The target is a THUMP-like domain-containing protein from Propionibacteriaceae.

Target sequence: MAAPQAFVYEPDGAVVRAGLTDELARLLRADRLDAHAAYLTAPHHLPTPFAEAFAVSEVLPFDEKALRAWVRERGVGTLEIKKRGLDVDPAALRRRLKPKGRAAATLILTPSPSGALALVCSRA

Starting nanobody, numbered sequentially along the chain: QVQLVESGGGLVRTGGSLRLSCAASGSTKYIIYRKWYRQAPGLQREWIATISTTGHLDYASSVEGRFTGSRENEETVYLYLNNLEPEDTAVYYCEVFNSREEAFYWGQGTQVTVSS

This is the structural model for those sequences.
Amino acid sequence: MAAPQAFVYEPDGAVVRAGLTDELARLLRADRLDAHAAYLTAPHHLPTPFAEAFAVSEVLPFDEKALRAWVRERGVGTLEIKKRGLDVDPAALRRRLKPKGRAAATLILTPSPSGALALVCSRA
Amino acid sequence: QVQLVESGGGLVRTGGSLRLSCAASGSTKYIIYRKWYRQAPGLQREWIATISTTGHLDYASSVEGRFTGSRENEETVYLYLNNLEPEDTAVYYCEVFNSREEAFYWGQGTQVTVSS
């Protein structure tokens, strides 16, 4: 496992269902973000058909007040929320964050050893 | 542990320019982005720019078009402040998140004062 690095990979659903996430991690020279969630992280971008890659630009605690403040501060209006390994309804959370600005952003929600995180990302 | 030193502040006239510097040392391996904030007396700090190690640049609407961030190298980033106005008067801070430690670090700040 590793703390979030410059890139995060979301393995294809078929890879996860086949139990091949650790195999993919070895091919990418990447590490899991958490033991139970299928997100991988690495300092490098290695394109692959088996995962979608995201460049990380900020790391936030998964705290709704902090996220709402961040959404307001950055003027986010188009907000994509991805998650694995957390009991969160992304659509309901998005509505509670009230994204009303002009900017677009993607959040990846993931557990970590220190608690749940929200990763501000863009597709690599 | 990361140490940050902001520098490059000073007194300038309205319309003037400055280059701020953020130099990081220590355990810098897991720094994946830096932010610039500013804080005027009696106000809450205000985010003004984010510069990621992957080249992502983002600016607050209040400074977009006037301020430009850049990376010099792994240790140092710059913020170019152009067309400065008295409302830009503040202490400017560089903040980093160390992903391994899950901790934030910032320096003592650098004062920018814009006179009429």
């Amino acid at each position: 496992m590793a703390a979030p690095q410059a890139f995060v990979y979301e393995p294809d659903g078929a890879v996860v269902r086949a139990g091949l996430t650790d195999e993919l991690a070895r091919l990418l020279r990447a590490d899991r973000l958490d033991a139970h969630a299928a997100y991988l992280t690495a300092p490098h971008h290695l394109p692959t058909p088996f995962a979608e890659a995201f460049a990380v630009s900020e790391v936030l605690p998964f705290d709704e007040k902090a996220l709402r403040a961040w959404v307001r501060e950055r003027g986010v209006g188009t907000l994509e929320i991805k998650k694995r390994g957390l009991d969160v309804d992304p659509a309901a959370l998005r509505r509670r964050l009230k994204p009303k600005g002009r900017a677009a952003a993607t959040l990846i929600l993931t557990p970590s050893p220190s608690g749940a995180l929200a990763l501000v990302c863009s597709r690599a | 542990q990361v140490q940050l030193v902001e520098s490059g502040g000073g007194l300038v006239r309205t319309g003037g320019s400055l280059r701020l510097s953020c130099a990081a040392s220590g355990s810098t391996k897991y720094i994946i982005y830096r932010k610039w904030y500013r804080q005027a007396p009696g106000l809450q700090r205000e985010w003004i720019a984010t510069i990621s190690t992957t080249g992502h640049l983002d600016y607050a609407s209040s400074v977009e078009g006037r301020f430009t961030g850049s990376r010099e190298n792994e240790e140092t980033v710059y913020l170019y402040l152009n067309n400065l106005e008295p409302e830009d008067t503040a202490v400017y801070y560089c903040e980093v998140f160390n992903s391994r430690e899950e901790a934030f670090y910032w320096g003592q700040g650098t004062q920018v004062t814009v006179s009429s």

All structures and effects on binding described here were computed, not measured.

## Mutant 1: S52Q+S99M

The nanobody's S52, in CDR2, lay against target S57, while S99, in CDR3, hydrogen-bonded to the backbone of target P4. Replacing both was predicted to weaken binding greatly. No reliable pose emerged. Either longer side chain may have crowded its site, and the starting design remained the incumbent.

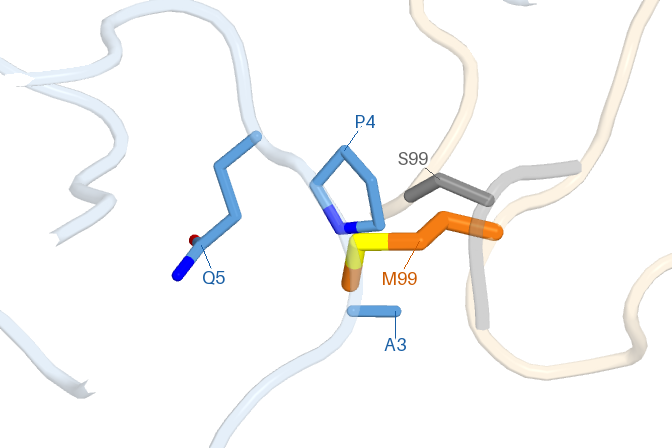
S99M overlaid on the earlier pose near target A3, P4 and Q5, with the old side chain gray, the new one orange and the target blue. Only one of the repeated predictions is pictured each time, with dashes for its possible hydrogen bonds; only those that persist from model to model count as bonds in the text.

## Mutant 2: R100V

R100, in CDR3, only grazed target A3. The valine mutant was expected to be a stronger binder and became the incumbent. V100 merely brushed target A3 and S114, but the nanobody's F104 gained contact with target P61. Removing a long, charged side chain may have let the loop settle differently.

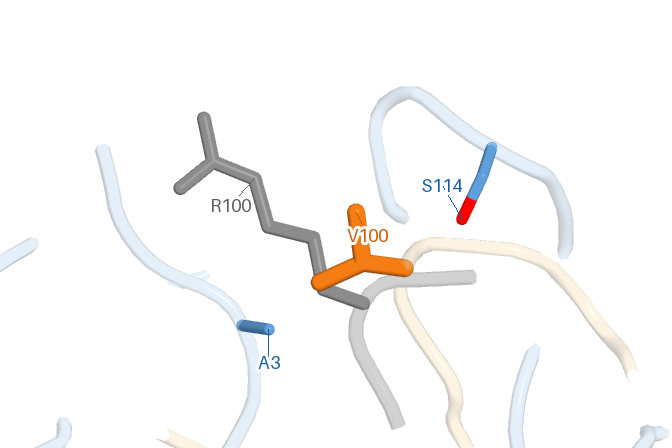
R100V near target A3 and S114, with the old binder overlaid on the new pose.

## Mutant 3: S52A

This swap removed the hydroxyl from the serine touching target S57. It was predicted to weaken binding sharply. Alanine still reached S57, but the nanobody's F104 left target P61. The hydroxyl may help shape CDR2, though the contacts did not show how.

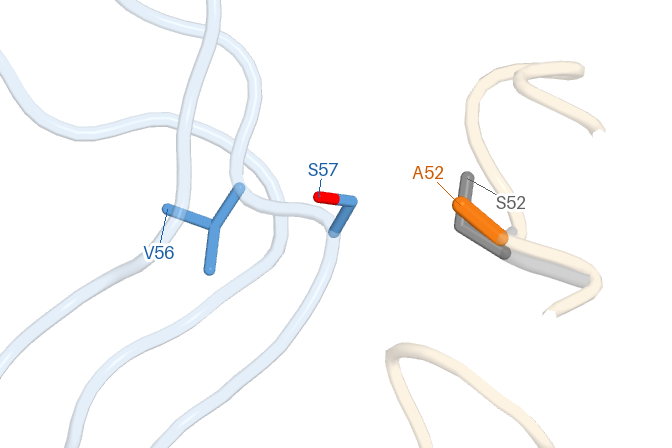
S52A beside target V56 and S57.

## Mutant 4: I32L+Y33S

In CDR1, I32 rested on target Q5, A6 and V56. Y33 lay along target S57, E58 and V59 and hydrogen-bonded to the V59 backbone. The double mutant was expected to be a far weaker binder. It could not be placed with confidence. Serine cannot match tyrosine's surface or reach, but either swap could have been responsible.

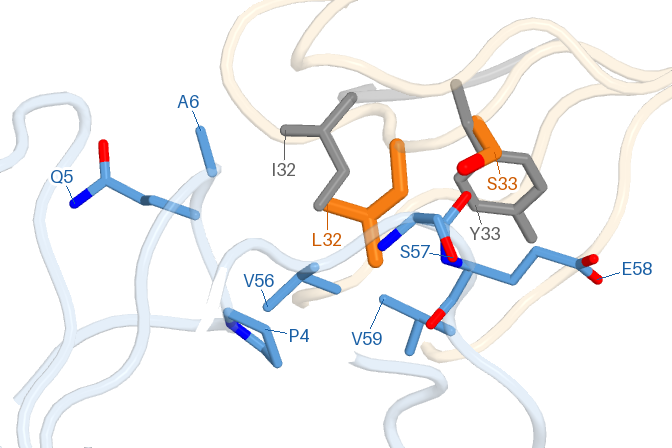
I32L+Y33S overlaid on the earlier pose, with target P4 to A6 and V56 to V59.

## Mutant 5: I32L

Here only the isoleucine against target Q5, A6 and V56 changed. Predicted binding weakened greatly, and the pose was again uncertain. Leucine is the same size but branches farther from the backbone, so this site probably depends on shape as well as hydrophobicity.

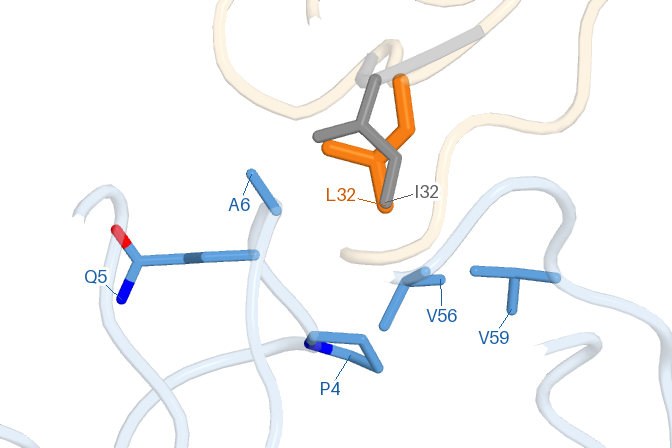
I32L among target P4, Q5, A6, V56 and V59.

## Mutant 6: H56I

The nanobody's H56, in CDR2, leaned on target S57. Swapping it for isoleucine was predicted to weaken binding. The S57 contact survived, but the nanobody's F104 lost target P61, perhaps through a small shift in the pose.

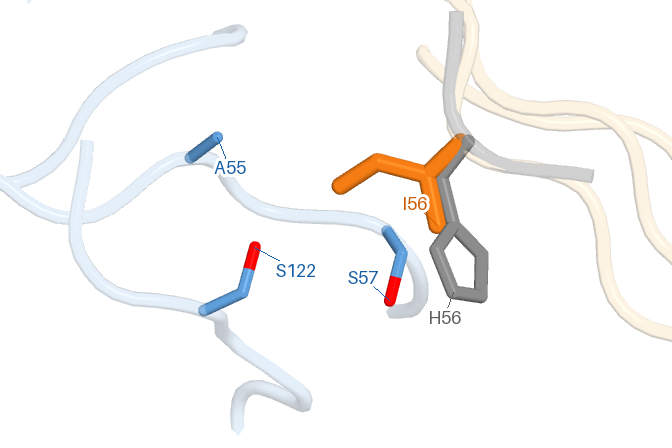
H56I near target A55, S57 and S122.

## Mutant 7: Y33W

Y33 covered target S57 to V59 and hydrogen-bonded to the V59 backbone. With tryptophan there, the nanobody was expected to be a much weaker binder. No dependable pose was found. The bulkier ring probably could not reproduce tyrosine's fit and hydrogen bond.

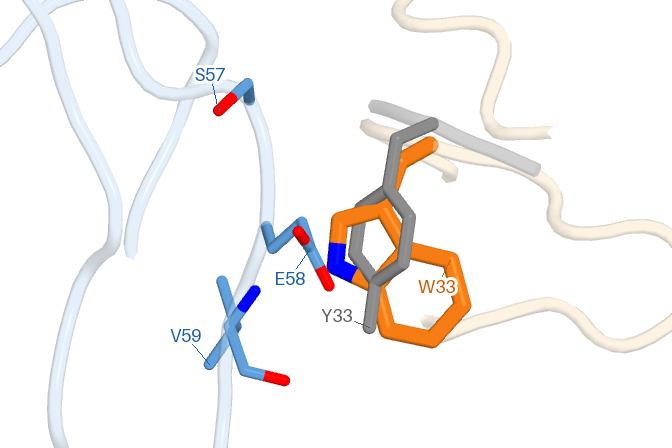
Y33W beside target S57, E58 and V59.

## Mutant 8: T54I

T54, in CDR2, sat against target A6, F7 and A55. A large weakening of binding was predicted for isoleucine. It kept F7 and A55 but lost A6, and the nanobody's T50 came away from target E58. A larger, wholly nonpolar side chain may have pushed the loop outward.

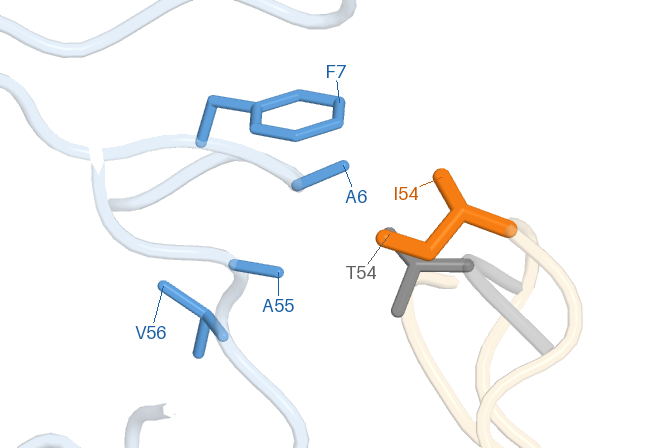
T54I with target A6, F7, A55 and V56.

## Mutant 9: T54S+H56I

These CDR2 swaps replaced the threonine on target A6, F7 and A55 and the histidine on target S57. Together they were predicted to strengthen binding, and both entered the incumbent. S54 kept the threonine's contacts and added a hydrogen bond to the target V56 backbone, while I56 touched target A55 as well as S57.

Since H56I alone had been unfavorable, the gain probably came from serine or from the pairing. Dropping threonine's methyl group may have let the residue approach the target backbone.

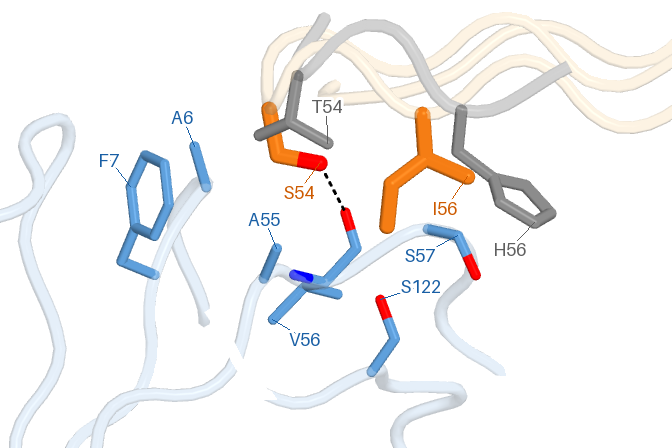
T54S+H56I with target A6, F7, A55, V56, S57 and S122.

## Mutant 10: F97Y+F104G

In CDR3, F97 contacted target V59, L60, P61 and L117, and F104 also met P61. This mutant was expected to be a far weaker binder. It adopted a different pose, with Y97 just skimming target D87 and G104 making no lasting contact. Adding a hydroxyl at a hydrophobic patch, removing the neighboring ring, or both could have dislodged the loop.

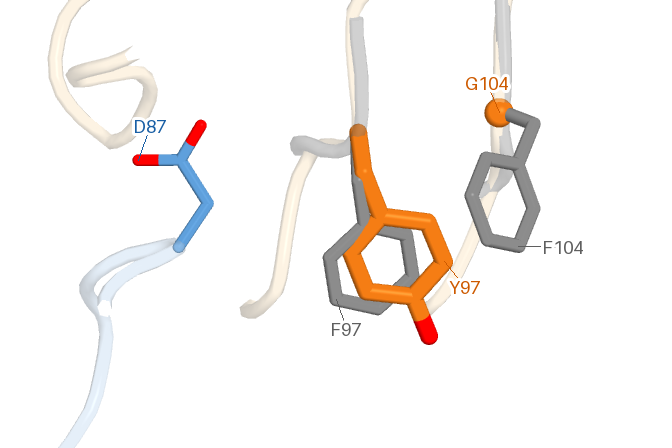
F97Y+F104G near target D87, with the old binder overlaid on the new pose.

## Mutant 11: S99V

In the incumbent, S99 touched target L117 and hydrogen-bonded through its backbone to target S114. Valine was predicted to weaken binding severely, leaving no trustworthy pose. Its branched side chain may have crowded the site or altered the bend of CDR3.

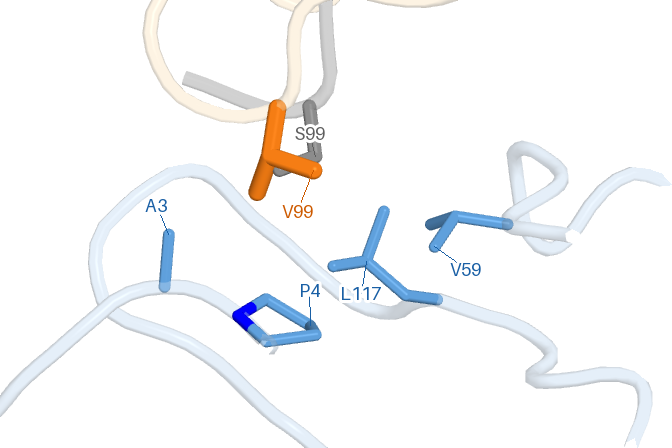
S99V overlaid on the earlier pose near target A3, P4, V59 and L117.

## Mutant 12: S54Q+S99F

S54 nestled against target A6, F7 and A55 and bonded to the V56 backbone, while S99 met target S114 and L117. The expected result was a much weaker binder. Its position on the target was unresolved. Both serines may occupy tight spaces, although the two effects could not be separated.

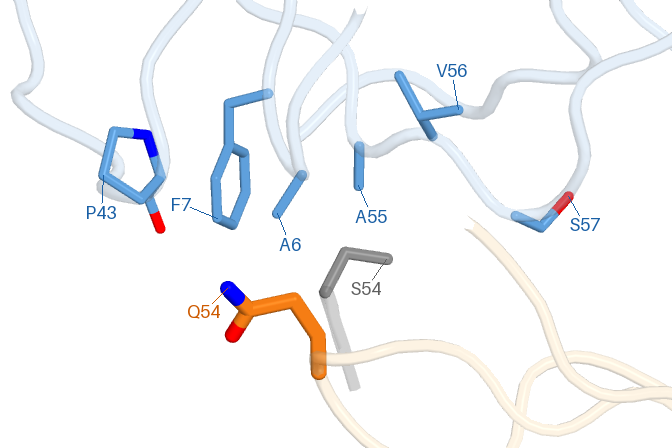
S54Q overlaid on the earlier pose with target A6, F7, P43, A55, V56 and S57.

## Mutant 13: Y33H+S54D

Y33 and S54 hydrogen-bonded to the target backbone at V59 and V56, respectively. Changing both was predicted to weaken binding greatly, and no convincing complex formed. Histidine may have been too short, or aspartate's charge may have been unwelcome near backbone carbonyls and nonpolar side chains.

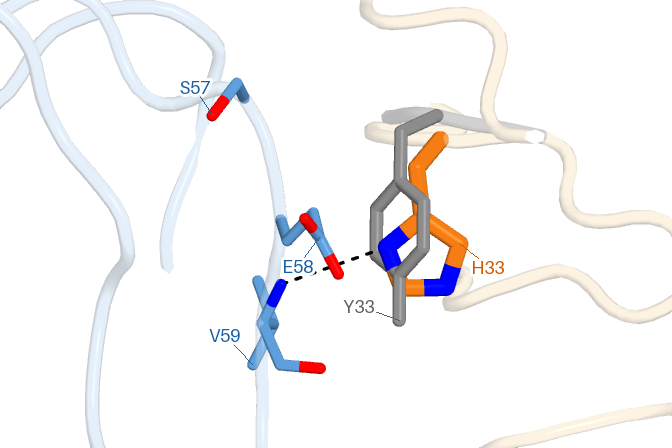
Y33H beside target S57, E58 and V59.

## Mutant 14: Y30R+S54A

Y30, in CDR1, rested on target A3 and Q5, and S54 bonded to the target V56 backbone. The pair of swaps was expected to give a far weaker binder. With no reliable pose, the cause was unclear: losing either the aromatic ring or the serine hydroxyl could have mattered.

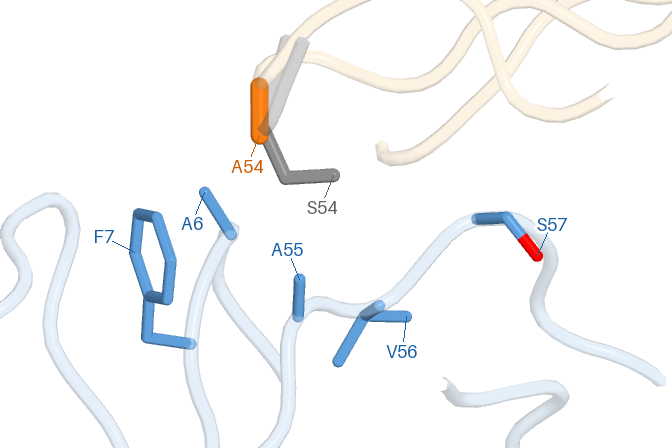
S54A overlaid on the earlier pose with target A6, F7, A55, V56 and S57.

## Mutant 15: S54V

This swap changed only the serine that touched target A6, F7 and A55 and bonded to V56. Binding was predicted to become much weaker, and the pose was uncertain. Valine resembles the original threonine but lacks its hydroxyl. Together with T54I, this suggested that the site prefers a small hydroxyl-bearing residue.

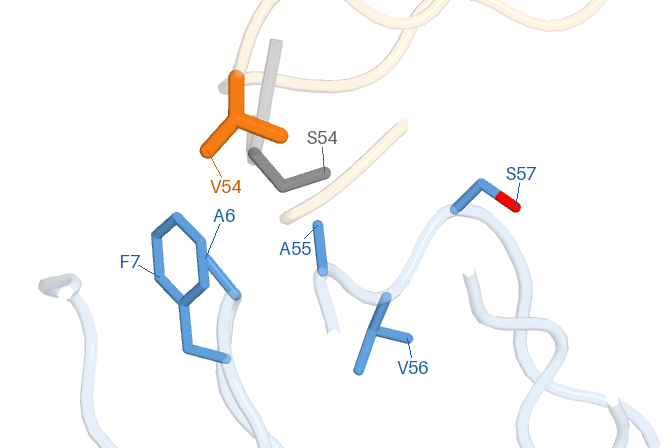
S54V among target A6, F7, A55, V56 and S57.

## Mutant 16: E102Y

E102, in CDR3, touched only target S114. Tyrosine was predicted to strengthen binding, and the swap was kept. Y102 spread over target P61, S114, G115 and L117 and hydrogen-bonded to the backbones of F62 and A116. The backbone bond to target S114 passed from the nanobody's S99 to V100. The ring probably suited this largely nonpolar surface better than a carboxylate, while still allowing polar contacts.

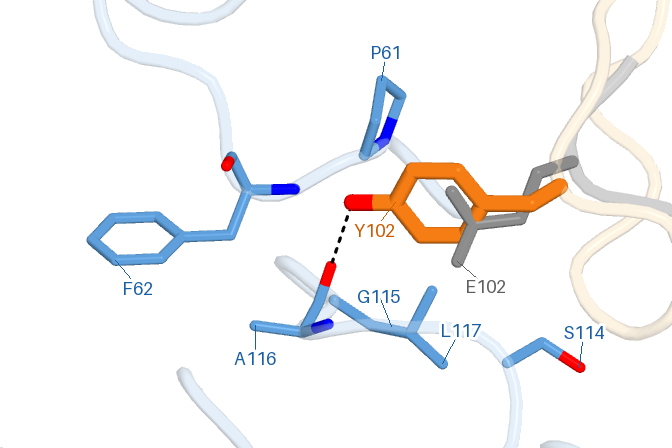
E102Y with target P61, F62, S114, G115, A116 and L117.

## What the predictions favor

The best design carried T54S+H56I+R100V+E102Y. It had a confidently modelled interface and was expected to be a far stronger binder than the starting nanobody.

Final sequence: QVQLVESGGGLVRTGGSLRLSCAASGSTKYIIYRKWYRQAPGLQREWIATISTSGILDYASSVEGRFTGSRENEETVYLYLNNLEPEDTAVYYCEVFNSVEYAFYWGQGTQVTVSS

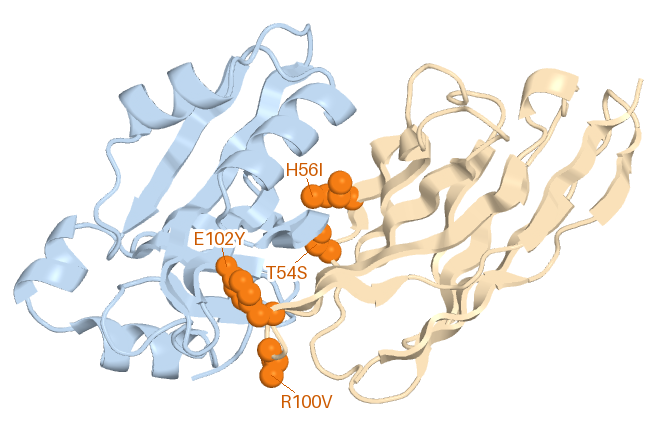
The final complex, with the target pale blue, the binder pale orange and the changed side chains as orange spheres.

The predictions favor a binder that follows the target strand from A55 to P61 and hydrogen-bonds to exposed backbone. On the nanobody, that means tyrosine at 33 for target V59, serine at 54 for target V56, and tyrosine at 102 for target F62 and A116. Isoleucine at 32 and serines at 52 and 99 appear to need their particular shapes. Valine is favored over arginine at 100, while isoleucine at 56 helped only as part of the pair with S54.

The nanobody's F97 and F104 join Y102 on the hydrophobic patch around target P61 and L117, and Y30 covers the target's N-terminus. Modelled salt bridges from its K35 to target E58 and E73, and from D58 to target R74, went untested.

The predictions argue against purely hydrophobic residues at 54, replacing both CDR3 phenylalanines, and assuming that similar residues are interchangeable: I32L, Y33W, S52A and S99V each caused a large predicted loss of binding on its own.